# Substitutions in a minibinder against a DUF5615 family PIN-like protein

The target is a DUF5615 family PIN-like protein from a Dehalococcoidia bacterium, possibly a single domain of the full protein.

Target sequence: MTAVRFMLDEHIHKGVAAGLRREGIESATVHELGRRTASDASHLEFGRQAGWVLVTFDGRLVGLATAMPEHAGVVLGRDQVHSVGQLVRSLAAIAAAQTMESFRSRVLYL

Starting sequence of the 75-residue binder: MSYLESEGLTREEKLFVLAIINREIDRANQRARRLWRRGGISEERQARWARRIDRIGRRAARRGFRRLRERKAAQ

A model of the two together, with the target as the first chain:
């Protein structure tokens, strides 16, 4: 069973990645993974192939992910609703309750 | 009820609310997957689904927090 790790889209404050790392949770921004300007669909496919749960504020990604045969999982947050700390704590709670295997093809709303 | 209201929740309490939300989101996505096998997903449908998922999520969150308050009051 593999620990959950989070890929954060470009609209998520980099402090979230830093906060997750301080909690021992592997996390990276799309910039850190060299994916600046890549399409939403390509983020989902990269996550599927490389084993990253995608964290996003873009609800349209839910439809794209649902239309895929499978994906590594999506967390949908809401821009301007979550503080950096709130998002870190919520993602850490998810990581404590899930594995990459149990999160496969799931979408969680925050 | 704003998600900011969850600031003081324990991890267990947060997961309790998330479980209620996720049950509803899972049901909605399973229905969408069946529907989209018939016609695919346009950009317009993606936008409509984004709005619908947000409505479902917000409503389920309100229910989840109400259930949490009721649970705590019963102790």

The site on the target includes two helical stretches, G59 to A67 and Q86 to A97, a strand from R106 to Y109, and nearby loops. All structures and binding effects here are computed rather than measured, and may be mistaken.

Every substitution is in the binder. Each mutant is compared with the parent, the best design up to that point.

## 1. N29F

What happens when phenylalanine replaces N29 in the binder's first helix?

Result: The mutant is far inferior by the score. The asparagine hydrogen-bonds to target T66, whereas the mutant cannot be placed reliably on the target. The ring cannot make that bond and may be too bulky.

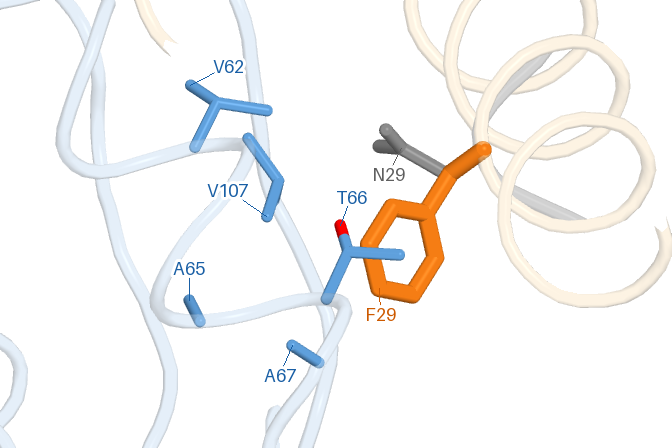
N29F laid onto the parent's pose, with the old side chain gray, the new one orange, and target V62, A65, T66, A67 and V107 blue. Each close-up shows one of several predicted models, with close polar atoms joined by dashes; the description keeps to bonds found in a majority of the models.

## 2. N29F and Q46L

What if N29F comes with Q46L in the second helix?

Result: The predicted effect is strongly negative. In the parent, N29 bonds to target T66 and Q46 rests against target R60 and L64. The mutant has no dependable pose, so its contacts cannot show what each substitution costs.

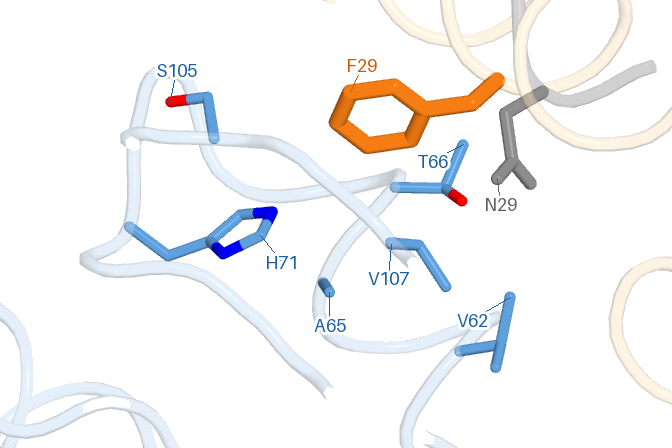
N29F near target V62, A65, T66 and V107.

## 3. Q46L

How does Q46L fare alone?

Result: The modelled interface deteriorates sharply. Leucine still meets target R60 and L64 and adds G63. Elsewhere, binder I41 leaves target G63, and binder Y3 trades target H82 and its hydrogen bond to S90 for contact with R78. Glutamine's polar tip may suit the neighborhood of the target's charged R60 better.

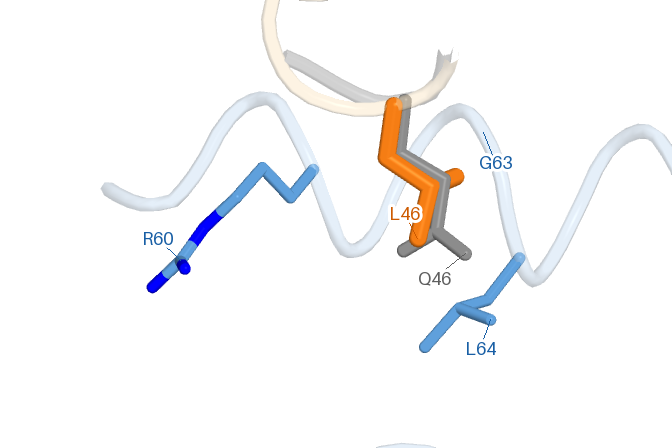
Q46L beside target R60, G63 and L64.

## 4. I25V

What comes of shortening I25, in the first helix, to valine?

Result: The modelled interface improves, and this mutant becomes the parent. Both side chains lie against target Y109, and binder Y3 loses contact with target L110. The smaller hydrophobic group may fit the tyrosine more comfortably, though the contacts do not explain the gain.

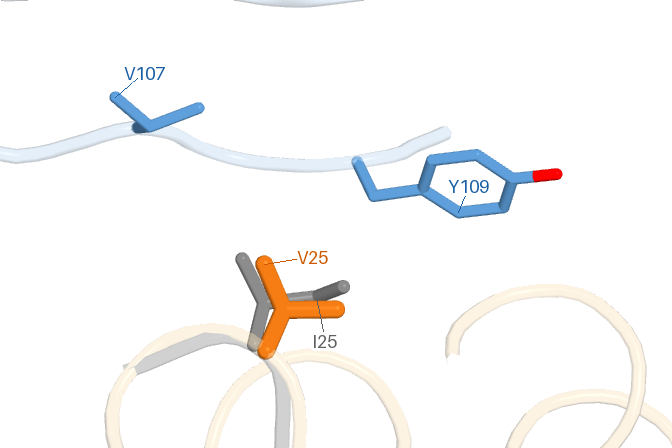
I25V beside target V107 and Y109.

## 5. N29F and W36H

What if N29F is paired with W36H, in the loop between the helices?

Result: The pair is far inferior by the score. The parent's N29 bonds to target T66 while its W36 covers target G63 and T66, but the mutant's placement is uncertain. N29F already has this effect alone, so the histidine's role is unknown.

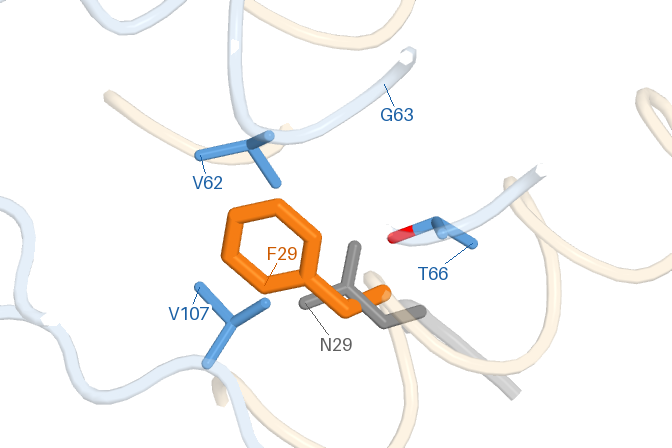
N29F laid onto the parent's pose, near target V62, G63, T66 and V107.

## 6. S6L and Q46L

How does Q46L combine with S6L in the opening loop?

Result: The predicted effect is large and negative. Neither serine nor leucine at position 6 keeps steady contact with the target. L46 again adds target G63, while binder L18 gains target L108 and binder W36 gains target A67. Despite the extra packing, the outcome matches Q46L alone, making it the likely cause.

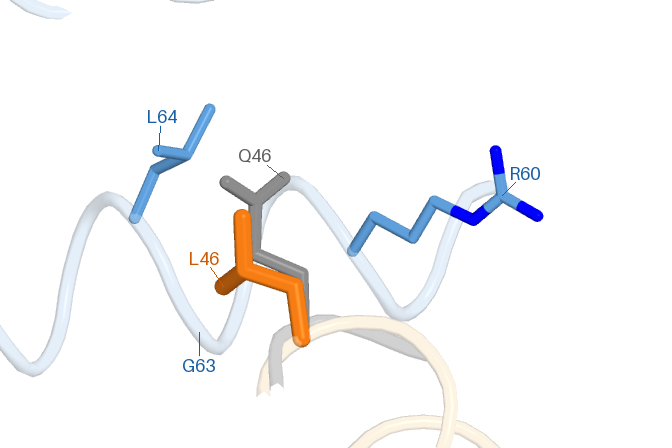
Q46L with target R60, G63 and L64.

## 7. M1F and L15V

What follows from M1F at the N-terminus and L15V in the first helix?

Result: The modelled interface deteriorates greatly, leaving no trustworthy pose. In the parent, M1 only grazes target R78, while L15 sits against target A93 and A97. Valine may be too short to reach these alanines, but its effect is not isolated.

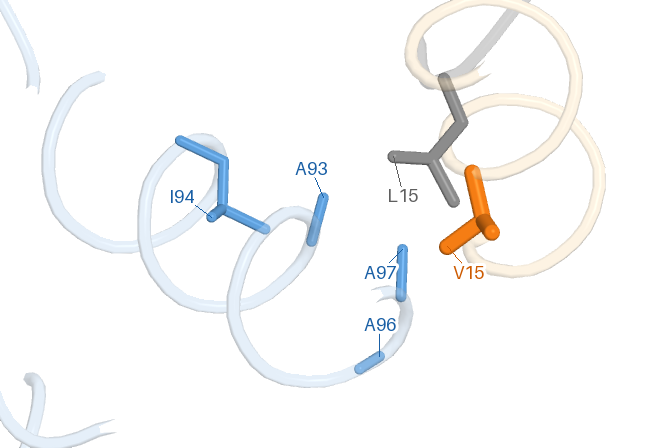
L15V facing target A93, I94, A96 and A97.

## 8. L15K

What does lysine do in place of binder L15?

Result: The mutant is far inferior by the score, and its position on the target is unresolved. Leucine covers the methyl groups of target A93 and A97, a nonpolar patch that probably offers little compensation for burying a charge.

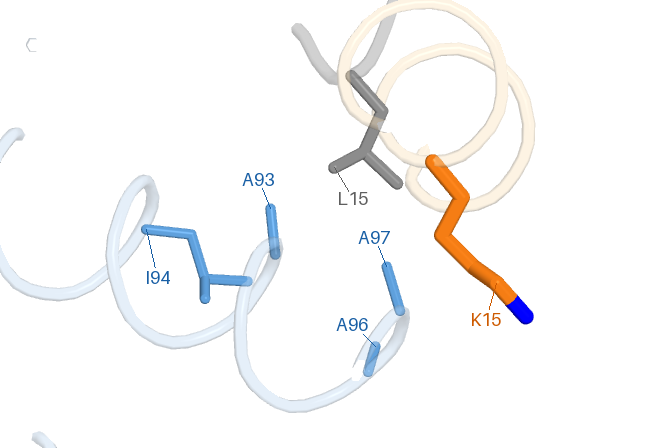
L15K facing target A93, I94, A96 and A97.

## 9. K14I and A61E

What happens with K14I in the first helix and A61E in the second?

Result: The mutant is superior by the score, and both substitutions join I25V in the parent. K14 only skims target R89 and S90, whereas I14 packs against R89. A61 has no steady contact, but E61 forms a salt bridge with target R78. Binder L9 also gains a backbone hydrogen bond to target R89, and binder I53 meets target Y109.

Removing a positive charge near one arginine and adding a negative charge near another could both help, so neither substitution can take sole credit.

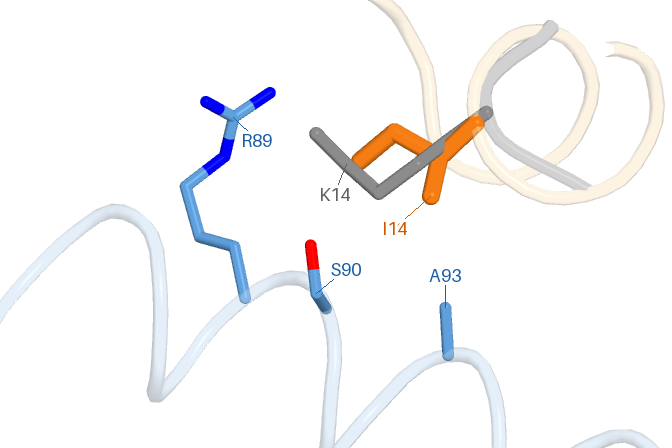
K14I near target R89, S90 and A93.

## 10. G8M

What if G8, in the opening loop, becomes methionine?

Result: The predicted effect is about neutral, and the parent stays. Like glycine, methionine only brushes target R89, so it probably adds little packing. Binder R33 gains packing with target T66 and binder D54 a backbone hydrogen bond to target Y109, without evident benefit.

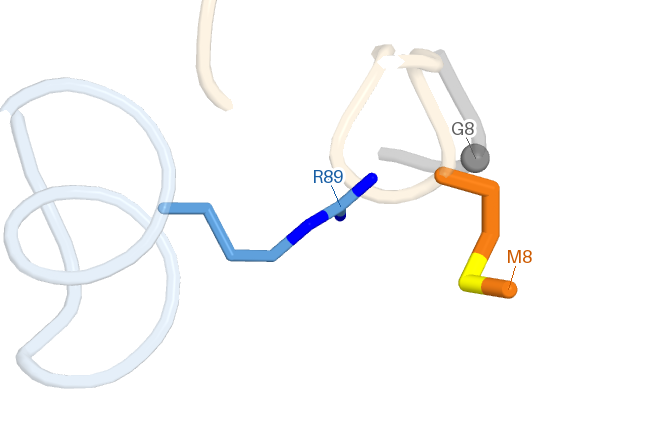
G8M near target R89.

## 11. R11E and R33F

How does the design respond to R11E and R33F, both in the first helix?

Result: The modelled interface deteriorates severely, and no reliable pose emerges. The parent's R11 lies against target A93 and A96, and its R33 hydrogen-bonds to the target backbone at T66, M68 and P69. Phenylalanine cannot replace those bonds, though the charge reversal at position 11 may also matter.

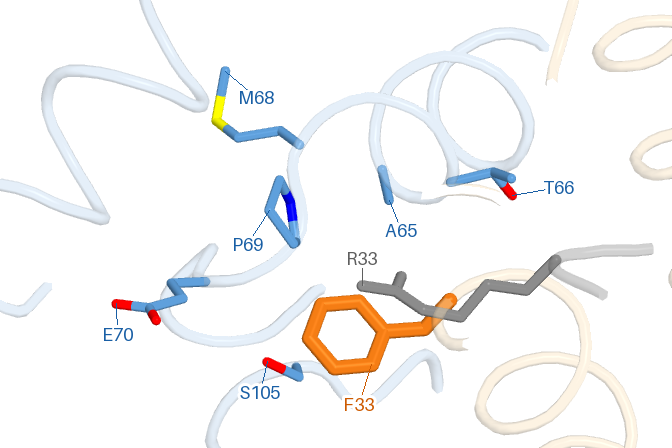
R33F near target T66, M68, P69 and E70.

## 12. A32K and I41V

What about A32K in the first helix with I41V in the connecting loop?

Result: The mutant is inferior by the score. K32 packs against target T66, which alanine hardly reaches, but V41 loses isoleucine's contact with target G63. Among other shifts, binder R33 loses its bond to the target backbone at T66, and binder Q46 trades target R60 for G63. The shorter loop residue or crowding by lysine could be responsible.

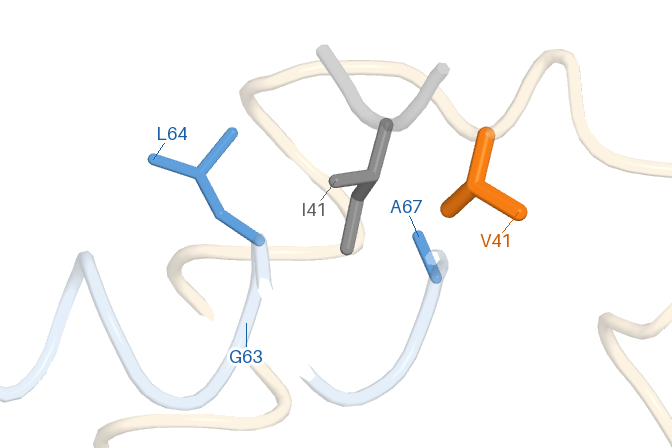
I41V near target G63, L64 and A67.

## 13. Y3N and L18I

What do Y3N in the opening loop and L18I in the first helix do together?

Result: The mutant is about level with the parent by the score and is not kept. Y3 touches target H82 and hydrogen-bonds to Q86 and S90, while N3 merely grazes target V81 and Q86. I18 retains leucine's contacts with target I94 and L110 and adds L108. Either both changes are mild or they offset each other.

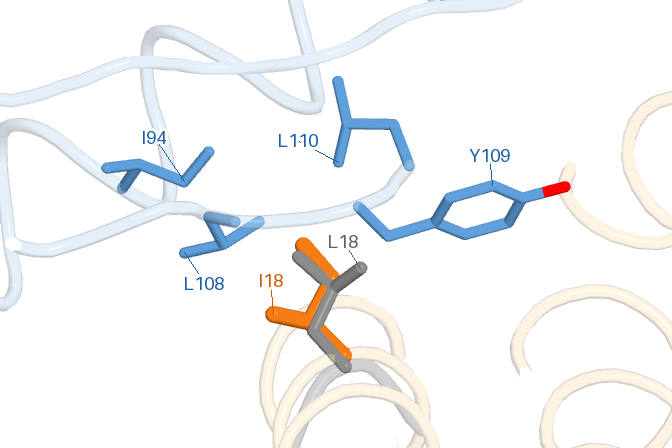
L18I among target I94, L108, Y109 and L110.

## 14. R11I

How does isoleucine fare in place of binder R11?

Result: The modelled interface holds roughly steady, and the parent is retained. Isoleucine keeps contact with target A93 but loses A96. This suggests that a positive charge is not essential here.

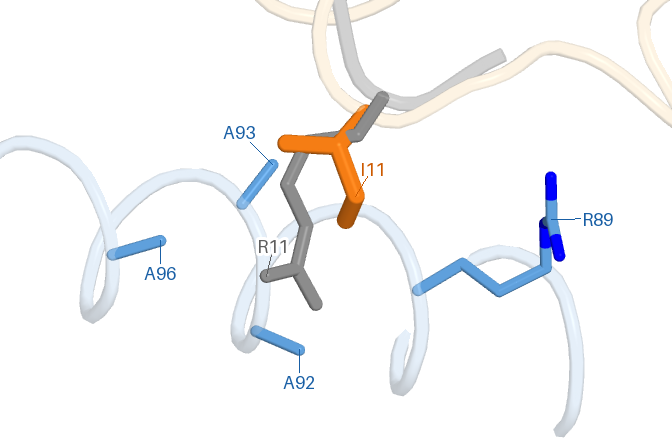
R11I near target R89, A92, A93 and A96.

## 15. N22Y

What happens when tyrosine replaces N22 in the first helix?

Result: The predicted effect is strongly negative. Asparagine fits against target L108 and Y109 and hydrogen-bonds to the latter's backbone, while the mutant has no credible placement. The large ring probably cannot sit so close to the strand.

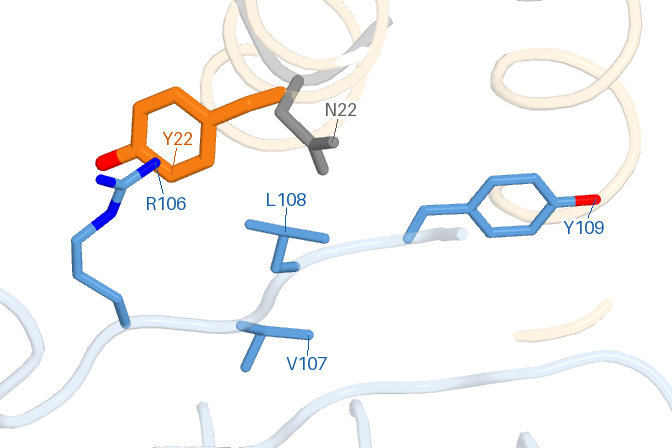
N22Y laid onto the parent's pose, beside target R106, V107, L108 and Y109.

## 16. Y3Q and L9S

What if the opening loop carries both Y3Q and L9S?

Result: There is little change by the score, so the parent stands. Q3 gives up tyrosine's contacts with target H82, Q86 and S90, again suggesting that they are dispensable. S9 keeps the hydrogen bond to target R89, presumably because it comes from the binder's backbone.

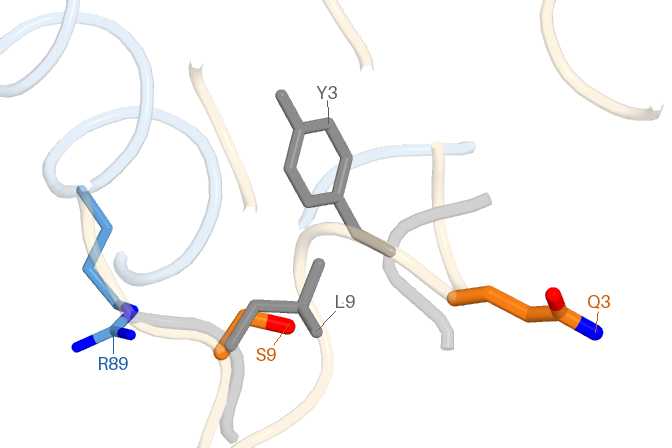
Y3Q and L9S with target R89, the parent laid onto the mutant's pose.

## 17. L15F

What does phenylalanine do at binder position 15?

Result: The predicted effect is negative. Leucine spans target A93 and A97, but the ring meets only A97. Since both side chains are hydrophobic, shape appears to matter too.

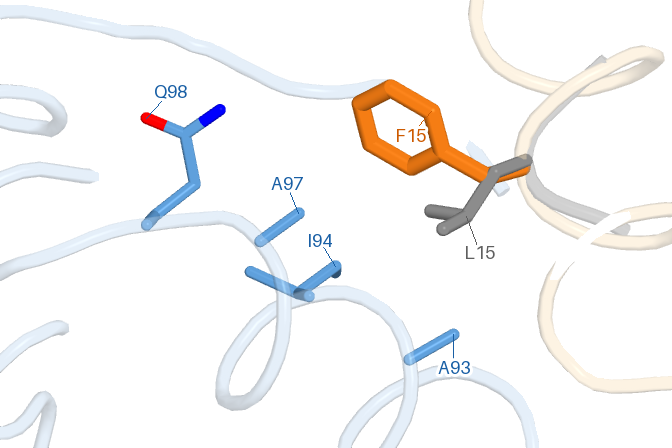
L15F near target A93, I94, A97 and Q98.

## 18. R33T and A50I

How does R33T in the first helix combine with A50I in the second?

Result: The mutant is far inferior by the score. T33 touches target T66 but loses arginine's bonds to the target backbone. I50, like alanine, sits against target G59 and R60. Binder R11 gains a salt bridge with target E23, but losses include binder D26's salt bridge with target R106 and binder I41's contact with target G63. Both the missing bonds and the added bulk at position 50 may contribute.

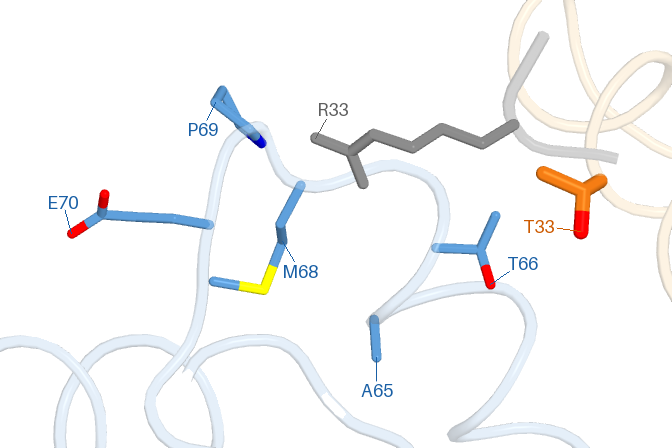
R33T near target T66, M68, P69 and E70.

## What does this target want from a binder?

The best design carries I25V, K14I and A61E. It is far superior to the start by the score, and its interface is predicted with confidence.

Final sequence: MSYLESEGLTREEILFVLAIINREVDRANQRARRLWRRGGISEERQARWARRIDRIGRRAERRGFRRLRERKAAQ

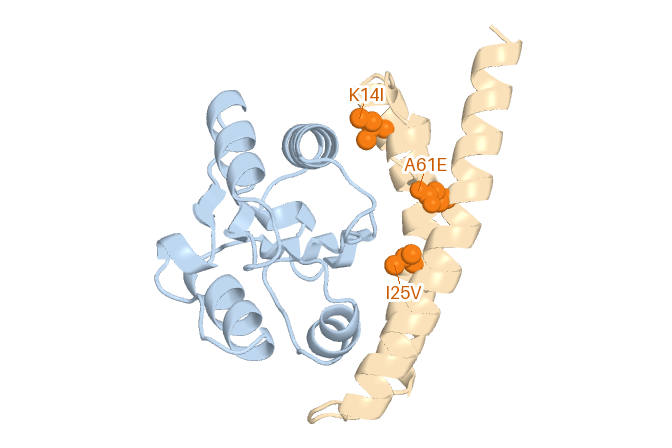
The final complex, with the target pale blue, the binder pale orange, and the K14I, I25V and A61E side chains as orange spheres.

The predictions favor a hydrophobic face of moderately sized side chains on the binder's first helix: L15 against target A93 and A97, L18 against target I94 and L110, and I21 and V25 against target Y109. They also favor keeping polar residues, with binder N22 bonding to the target strand, N29 bonding to target T66, and Q46 beside target R60. Binder R33 probably matters for its reach to the target backbone, although it is never changed alone. Near target R89 and R78, the favored pair is a nonpolar I14 and an acidic E61.

The predictions argue against aromatic rings at binder positions 22 and 29, lysine or phenylalanine at 15, and leucine at 46. Positions 3, 8 and 9 appear more tolerant, and position 11 accepts isoleucine. Overall, they favor matching local shape and polarity over simply adding contacts.